# Side-chain replacements in a minibinder against a monooxygenase

The target is an antibiotic biosynthesis monooxygenase from Propionibacteriaceae.

Target sequence: MSYQVIAQYRARPDTADQVAELLPRLAAASRTEAGCQAYTVNRDLEDTARFVIVETYRTAEDLATHRETEHFNEIAVGQIIPLLAHREVSAGQLDPV

Starting binder sequence: EIDKEKLKKKVKEVAKEGKDFETTIELDGQEYVLYFFGDEDAYYVYEVDDNGKPNYILKVKLN

Here is the predicted structure of the unmutated complex.
């Protein structure tokens, strides 16, 4: 069983490259979490201010733990989110195969 | 010392006006930044220090 998160970020036009530089740093730090099974960052090829982050955690509680980490606080909250014009997050349980 | 129960109450009052992805509030002379995460239906509440670094305080589930 795993819990999947899809985060959709839209940077402002003038901050898109800055977001693109910061997101890999957040991803690398997030992958160090015991509960993080996958963390991928994807940049839209047609709308280069748009990013999709696909995250997988063991449980929904591990997602809550991710949002309380120091790297989330310092990188996501402190640097990335203030550069965004818009964000949406959805999550759900992944069915076993 | 932060009165967390008073802060939670204020956050819930703000949420009645709408669920913006980012909101700033003031309580007892202290400024807080609130970030909404729709998957949890919750606000994450931060205090910003003099260096501009956010410090996580608490989460408020809206239900």

All structures and binding effects described here are computed predictions, and none has been measured.

## The third strand and positions away from the interface

Trial 1 makes the binder replacement Y44S, removing a third-strand ring that rests against target R67. Predicted binding is essentially unchanged, and the starting design remains the running best. S44 has no lasting partner, and binder F37 loses contact with target R87. The tyrosine seems to contribute little in this arrangement.

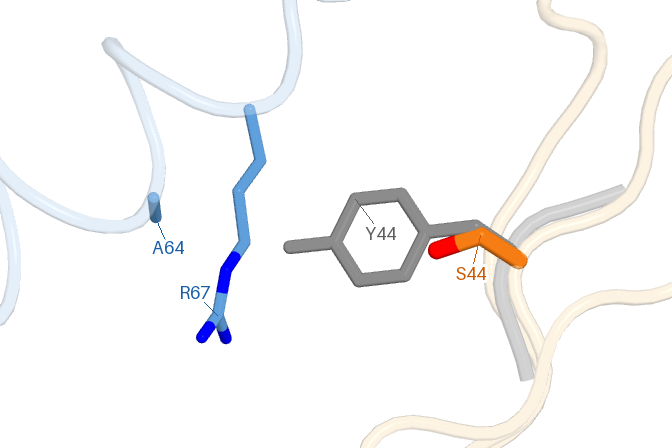
Y44S near target A64 and R67, with the old side chain gray, the new one orange and target residues blue. Dashes in these pictures mark polar contacts in a single prediction; the discussion ignores those that don't recur across predictions.

Trial 2, K8E+D50K, reverses charges in the binder's first helix and a loop, where neither residue steadily touches the target. The design ranks about the same and is set aside. The new side chains also find no steady partner, which probably explains the indifference to charge.

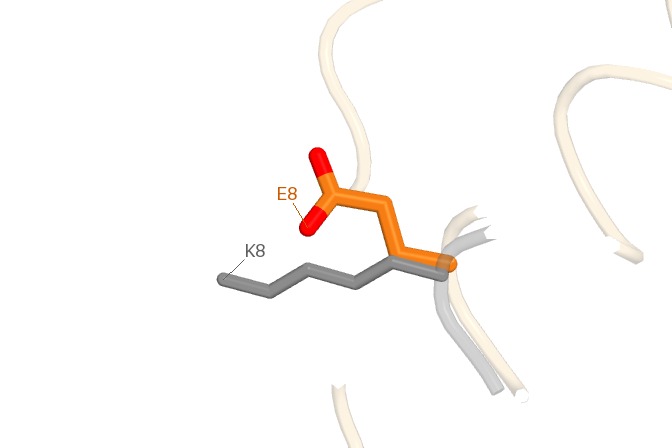
K8E, with no target residue near enough to be drawn.

## The loops facing target R67 and R87

Trial 3, E40D, shortens a binder loop residue that forms a salt bridge with target R67. Computed binding goes up sharply, making this the running best. D40 only grazes R67, and the binder shifts. Its F21 gains contact with target L84, Y35 trades target V77 for P82, and F37 reaches target I81, while F21 and F36 lose their backbone hydrogen bonds to target R87. The benefit plausibly comes from this new hydrophobic packing more than from the aspartate's own contact.

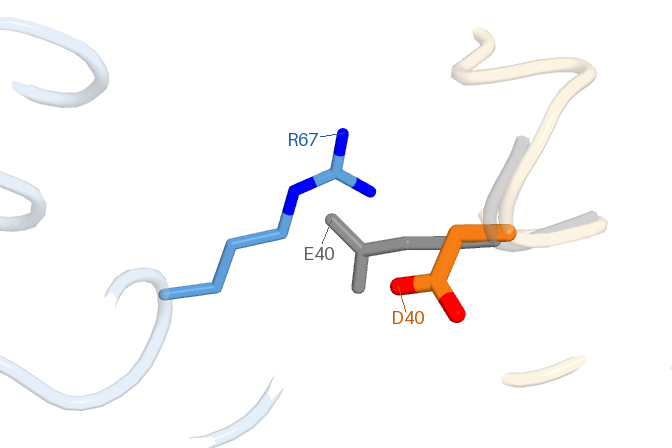
E40D beside target R67, with the old binder laid onto the new pose.

Trial 4 tries F21W+G38D. Binder F21 lies along target L84, A85, H86 and R87, while G38 just brushes R87. The pair ranks far worse and is dropped. The binder cannot be placed reliably, so there are no new contacts to show which replacement is responsible.

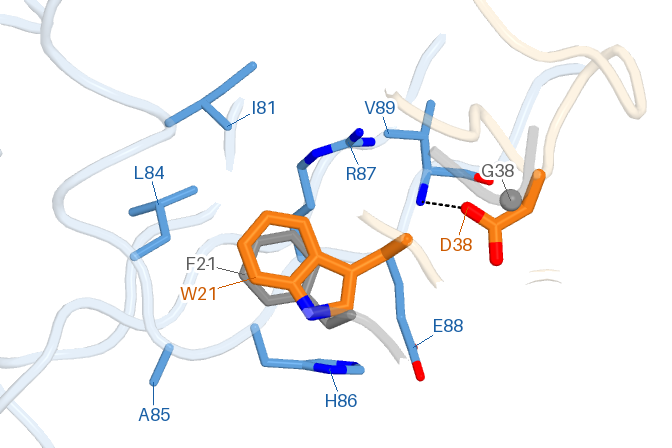
F21W+G38D with target I81 and the stretch from L84 to V89.

Trial 5 takes F21W alone, enlarging the ring that covers target L84 through R87. Predicted binding is reduced, and F21 stays. The tryptophan keeps those neighbors and adds hydrogen bonds to target A85 and R87, but the binder moves. Its Y35 leaves target P82, F37 leaves target I81, and D39 loses a salt bridge to target R87. This partly undoes the shift of trial 3, suggesting that the lost contacts are worth more than the added hydrogen bonds.

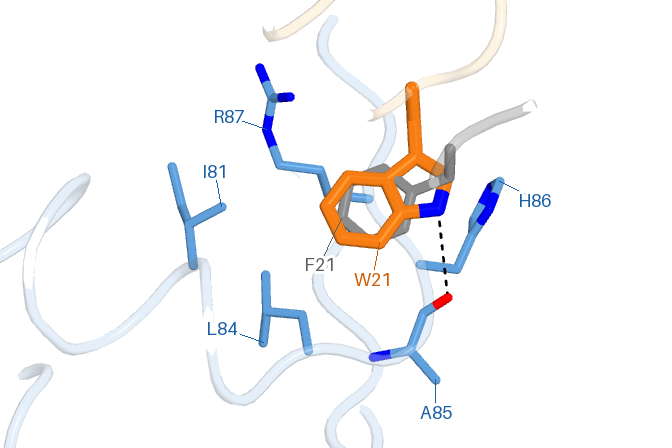
F21W among target I81, L84, A85, H86 and R87.

Trial 6 takes G38D alone, putting an acid where glycine lightly touches target R87. Computed binding goes down steeply, and the replacement is not kept. No dependable bound arrangement emerges. With its present neighbors, the loop may lack the room or flexibility to accept aspartate.

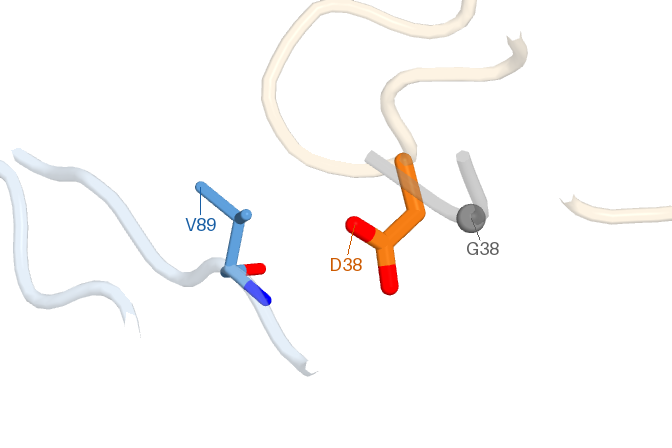
G38D next to target V89.

## The sheet and acidic loop, from target V77 to V89

Trial 7, Y44F, removes the hydroxyl from a binder ring that now sits against target V77. It is computed to be strongly unfavorable, so Y44 remains. The binder's placement becomes uncertain, and the contacts do not explain so large an effect from so small a change.

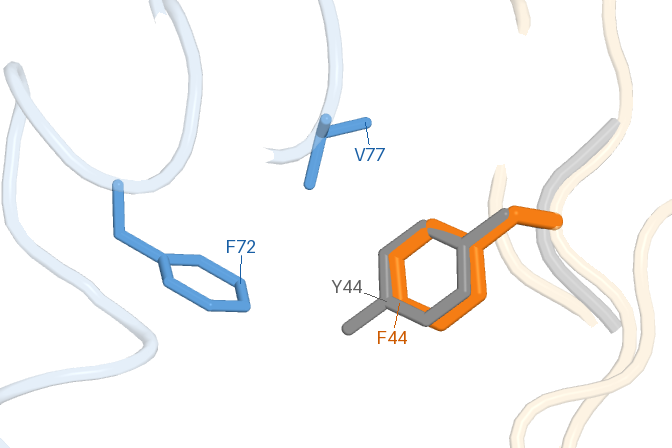
Y44F near target F72 and V77, with the variant laid onto the earlier pose.

Trial 8 makes E22D+D39W. Binder E22 skims target L84, while D39 forms salt bridges with target R67 and R87 and leans on V89. The design ranks far lower and is discarded. It has no trustworthy modelled position. Exchanging an acid between arginines for a bulky neutral ring is the likelier cause, though E22D is not tested separately.

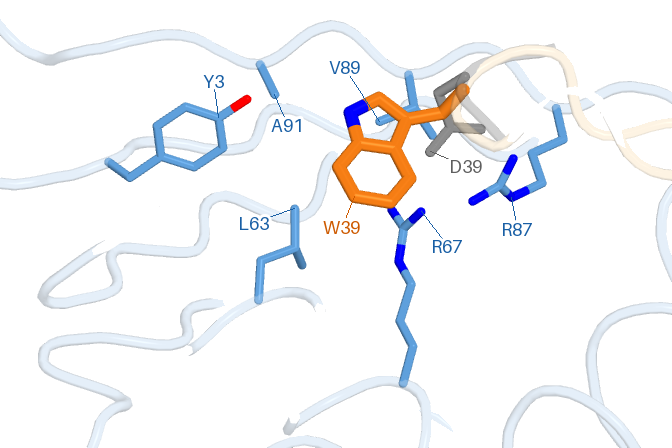
D39W laid onto the earlier pose, with target residues including R67, R87 and V89.

Trial 9 is Y46H. This binder tyrosine lies against target V77 and P82 and hydrogen-bonds to the V77 backbone. Predicted binding is greatly reduced, and the running best stands. No well-defined complex results. Histidine is shorter and more polar, and probably cannot both cover the nonpolar patch and reach the backbone.

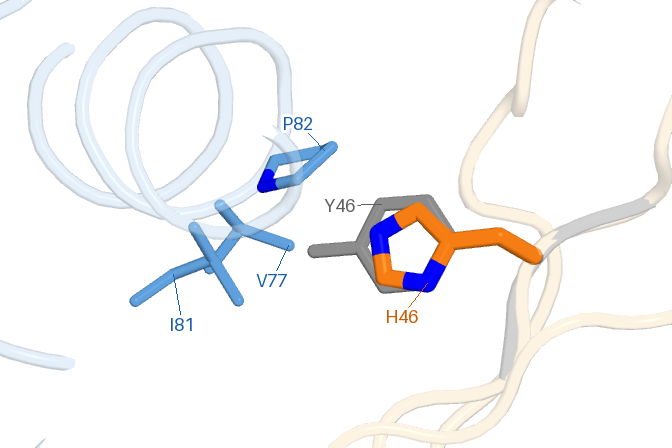
Y46H laid onto the earlier pose, beside target V77, I81 and P82.

Trial 10, Y56I+K59S, alters the binder's fourth strand, where Y56 touches target V77 and K59 has no regular partner. The pair ranks much worse and is left behind. The model no longer settles on a placement. Losing the ring at V77 may matter, but an indirect effect of K59S cannot be excluded.

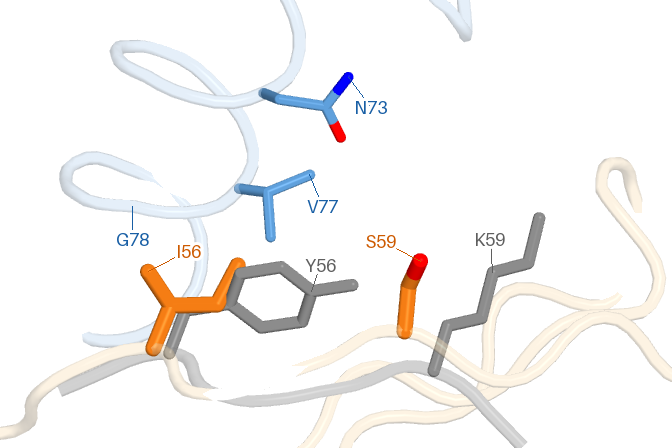
Y56I+K59S with target N73, V77 and G78.

Trial 11 combines D39A+Y46L, replacing the binder acid paired with target R67 and R87 and the tyrosine over target V77 and P82. Computed binding goes down a long way, and neither replacement is retained. The bound arrangement is unresolved. Alanine cannot form salt bridges and leucine has no hydroxyl to offer the V77 backbone, so either loss could be responsible.

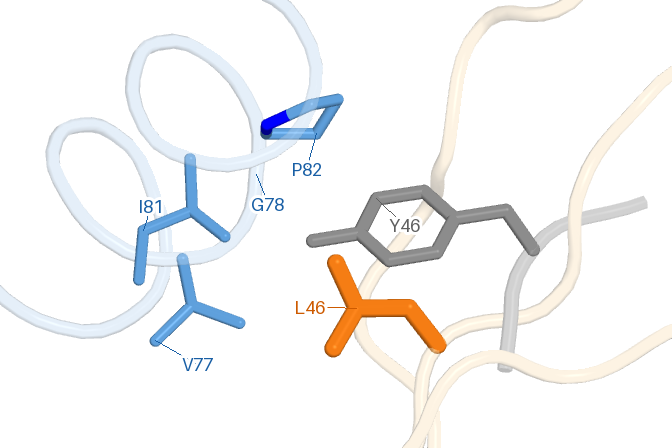
Y46L near target V77, G78, I81 and P82.

Trial 12 makes F37N+Y46W. Binder F37 rests on target I81 and R87, and Y46 on target V77 and P82. The combination is computed to be highly unfavorable and is dropped. There is no reliable complex to inspect. Asparagine gives up nonpolar surface, while tryptophan changes the ring's size and hydrogen-bond geometry, and both may hurt.

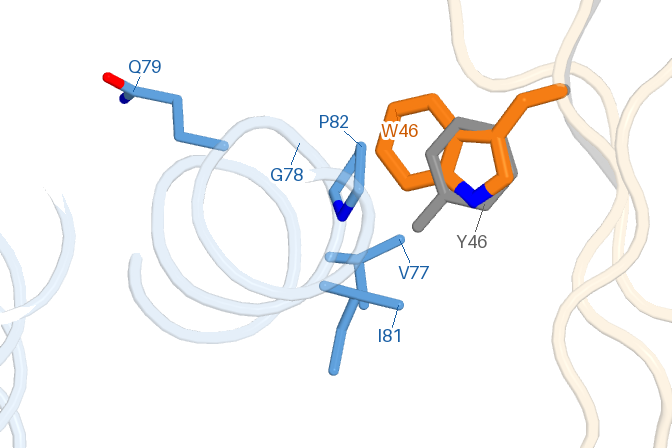
Y46W laid onto the earlier pose, with target V77, G78, Q79, I81 and P82.

Trial 13 pairs G38D+Y44V, changing the binder glycine at the edge of target R87 and the tyrosine on target V77. The design ranks better and becomes the running best, carrying both replacements along with E40D. D38 forms a salt bridge with target R87, lies against E88 and hydrogen-bonds to the V89 backbone. V44 only brushes target I81, but binder Y46 now reaches I81 as well, and D40 pairs with target R67.

Since G38D alone ranks far worse on the same background, its effect depends on position 44. Perhaps the smaller side chain lets the binder settle so that D38 can meet its partners. Y44V alone is untested.

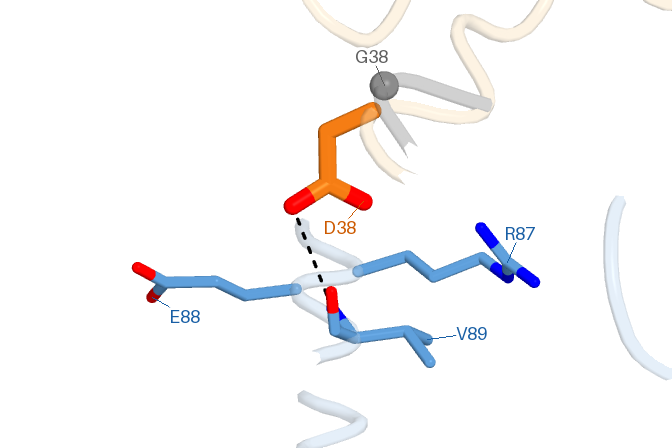
G38D with target R87, E88 and V89.

Trial 14, F21L+Y46I, exchanges binder rings for branched aliphatic chains. F21 covers target L84 through R87, and Y46 touches target V77, I81 and P82 while bonding to the V77 backbone. Predicted binding is severely reduced, so both rings stay. The binder's position is left in doubt. Hydrophobicity alone appears insufficient at one or both sites.

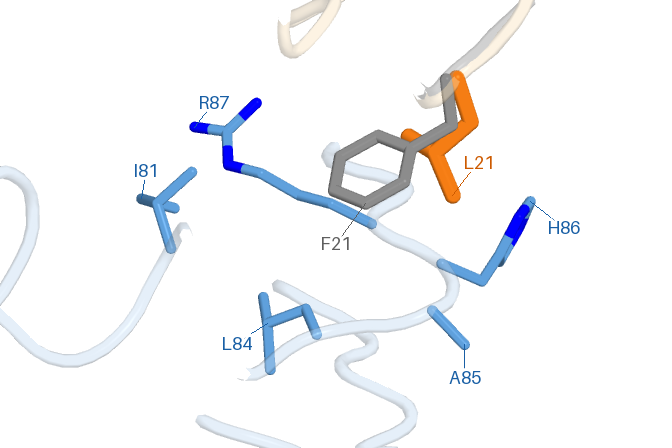
F21L laid onto the earlier pose, among target I81 and L84 through R87.

## The contacts with target R67 and V77

Trial 15, D40E+V44L, lengthens the binder acid paired with target R67 and the side chain that grazes target I81. It ranks higher and takes over as the running best. E40 keeps the salt bridge, L44 meets target V77, and binder Y46 gives up its contact with I81. Leucine may fill the space at V77 without a ring's bulk, though the two effects cannot be separated. The return of glutamate suggests that the advantage of aspartate in trial 3 depends on its surroundings.

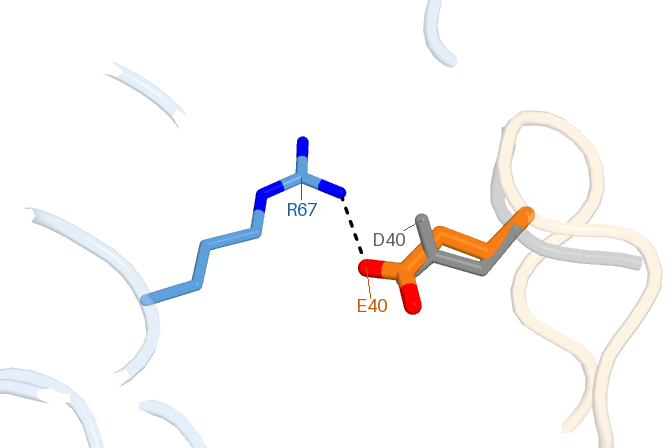
D40E beside target R67.

Trial 16 makes E40V+Y56P, where binder E40 pairs with target R67 and Y56 lies on target V77. Computed binding goes down markedly, and the pair is rejected. V40 scarcely reaches R67, while P56 still touches V77. The missing salt bridge is a likely cause, and proline may also disturb the strand.

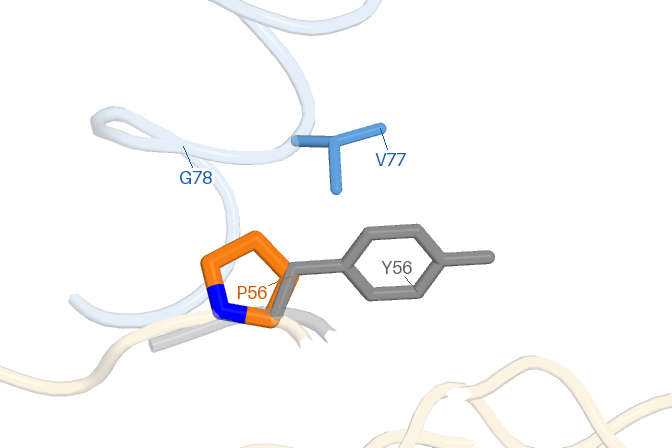
Y56P near target V77 and G78.

Trial 17, E40F+Y56F, puts phenylalanine in place of the same partners of target R67 and V77. It ranks far lower, leaving the running best as it is. F40 rests against R67 and F56 against V77, so contact persists without the charge pair. Together with trial 16, this suggests a need for an acid at position 40, although both trials also remove Y56.

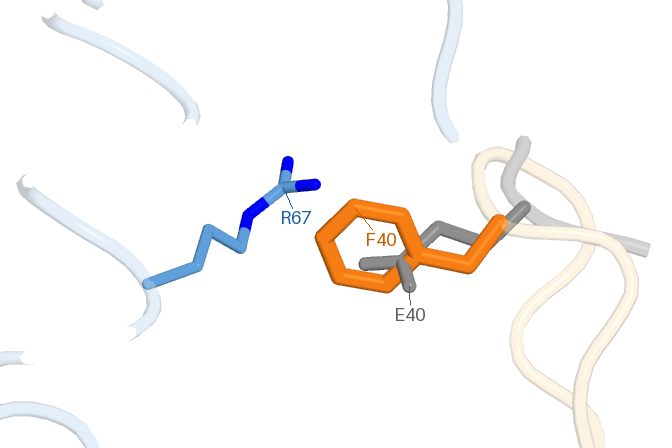
E40F beside target R67.

## The whole interface

The overall best is the design from trial 15. It ranks far better than the start, and its interface is predicted with confidence. Because position 40 returns to glutamate, the net change is G38D+Y44L.

Final binder sequence: EIDKEKLKKKVKEVAKEGKDFETTIELDGQEYVLYFFDDEDAYLVYEVDDNGKPNYILKVKLN

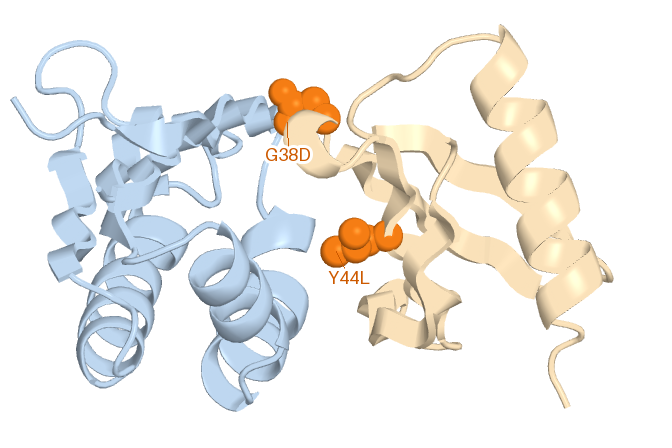
The final complex, with the target pale blue, the binder pale orange and side chains that differ from the start as orange spheres.

The predictions favor an acidic binder loop facing the target's arginines: D38 at R87 and the V89 backbone, D39 between R67 and R87, and an acid at position 40 near R67. Beside it, they favor aromatic cover for the target's largely nonpolar surface. Binder F21 lies along target L84 through R87, Y35 on I81 and P82, F37 on I81 and R87, and Y56 on V77. Binder Y46 both covers target V77 and P82 and bonds to the backbone, while binder P54 adds contact with P82.

With D38 present, position 44 does better as an aliphatic residue, leucine in the best design, than as tyrosine. The predictions disfavor tryptophan at 21, histidine at 46, phenylalanine at 44 in the setting tried, and D38 alongside Y44. Designs that lose the acid at 39 or 40, or the ring at 21, 37 or 56, also rank far lower, though that evidence comes only from paired replacements.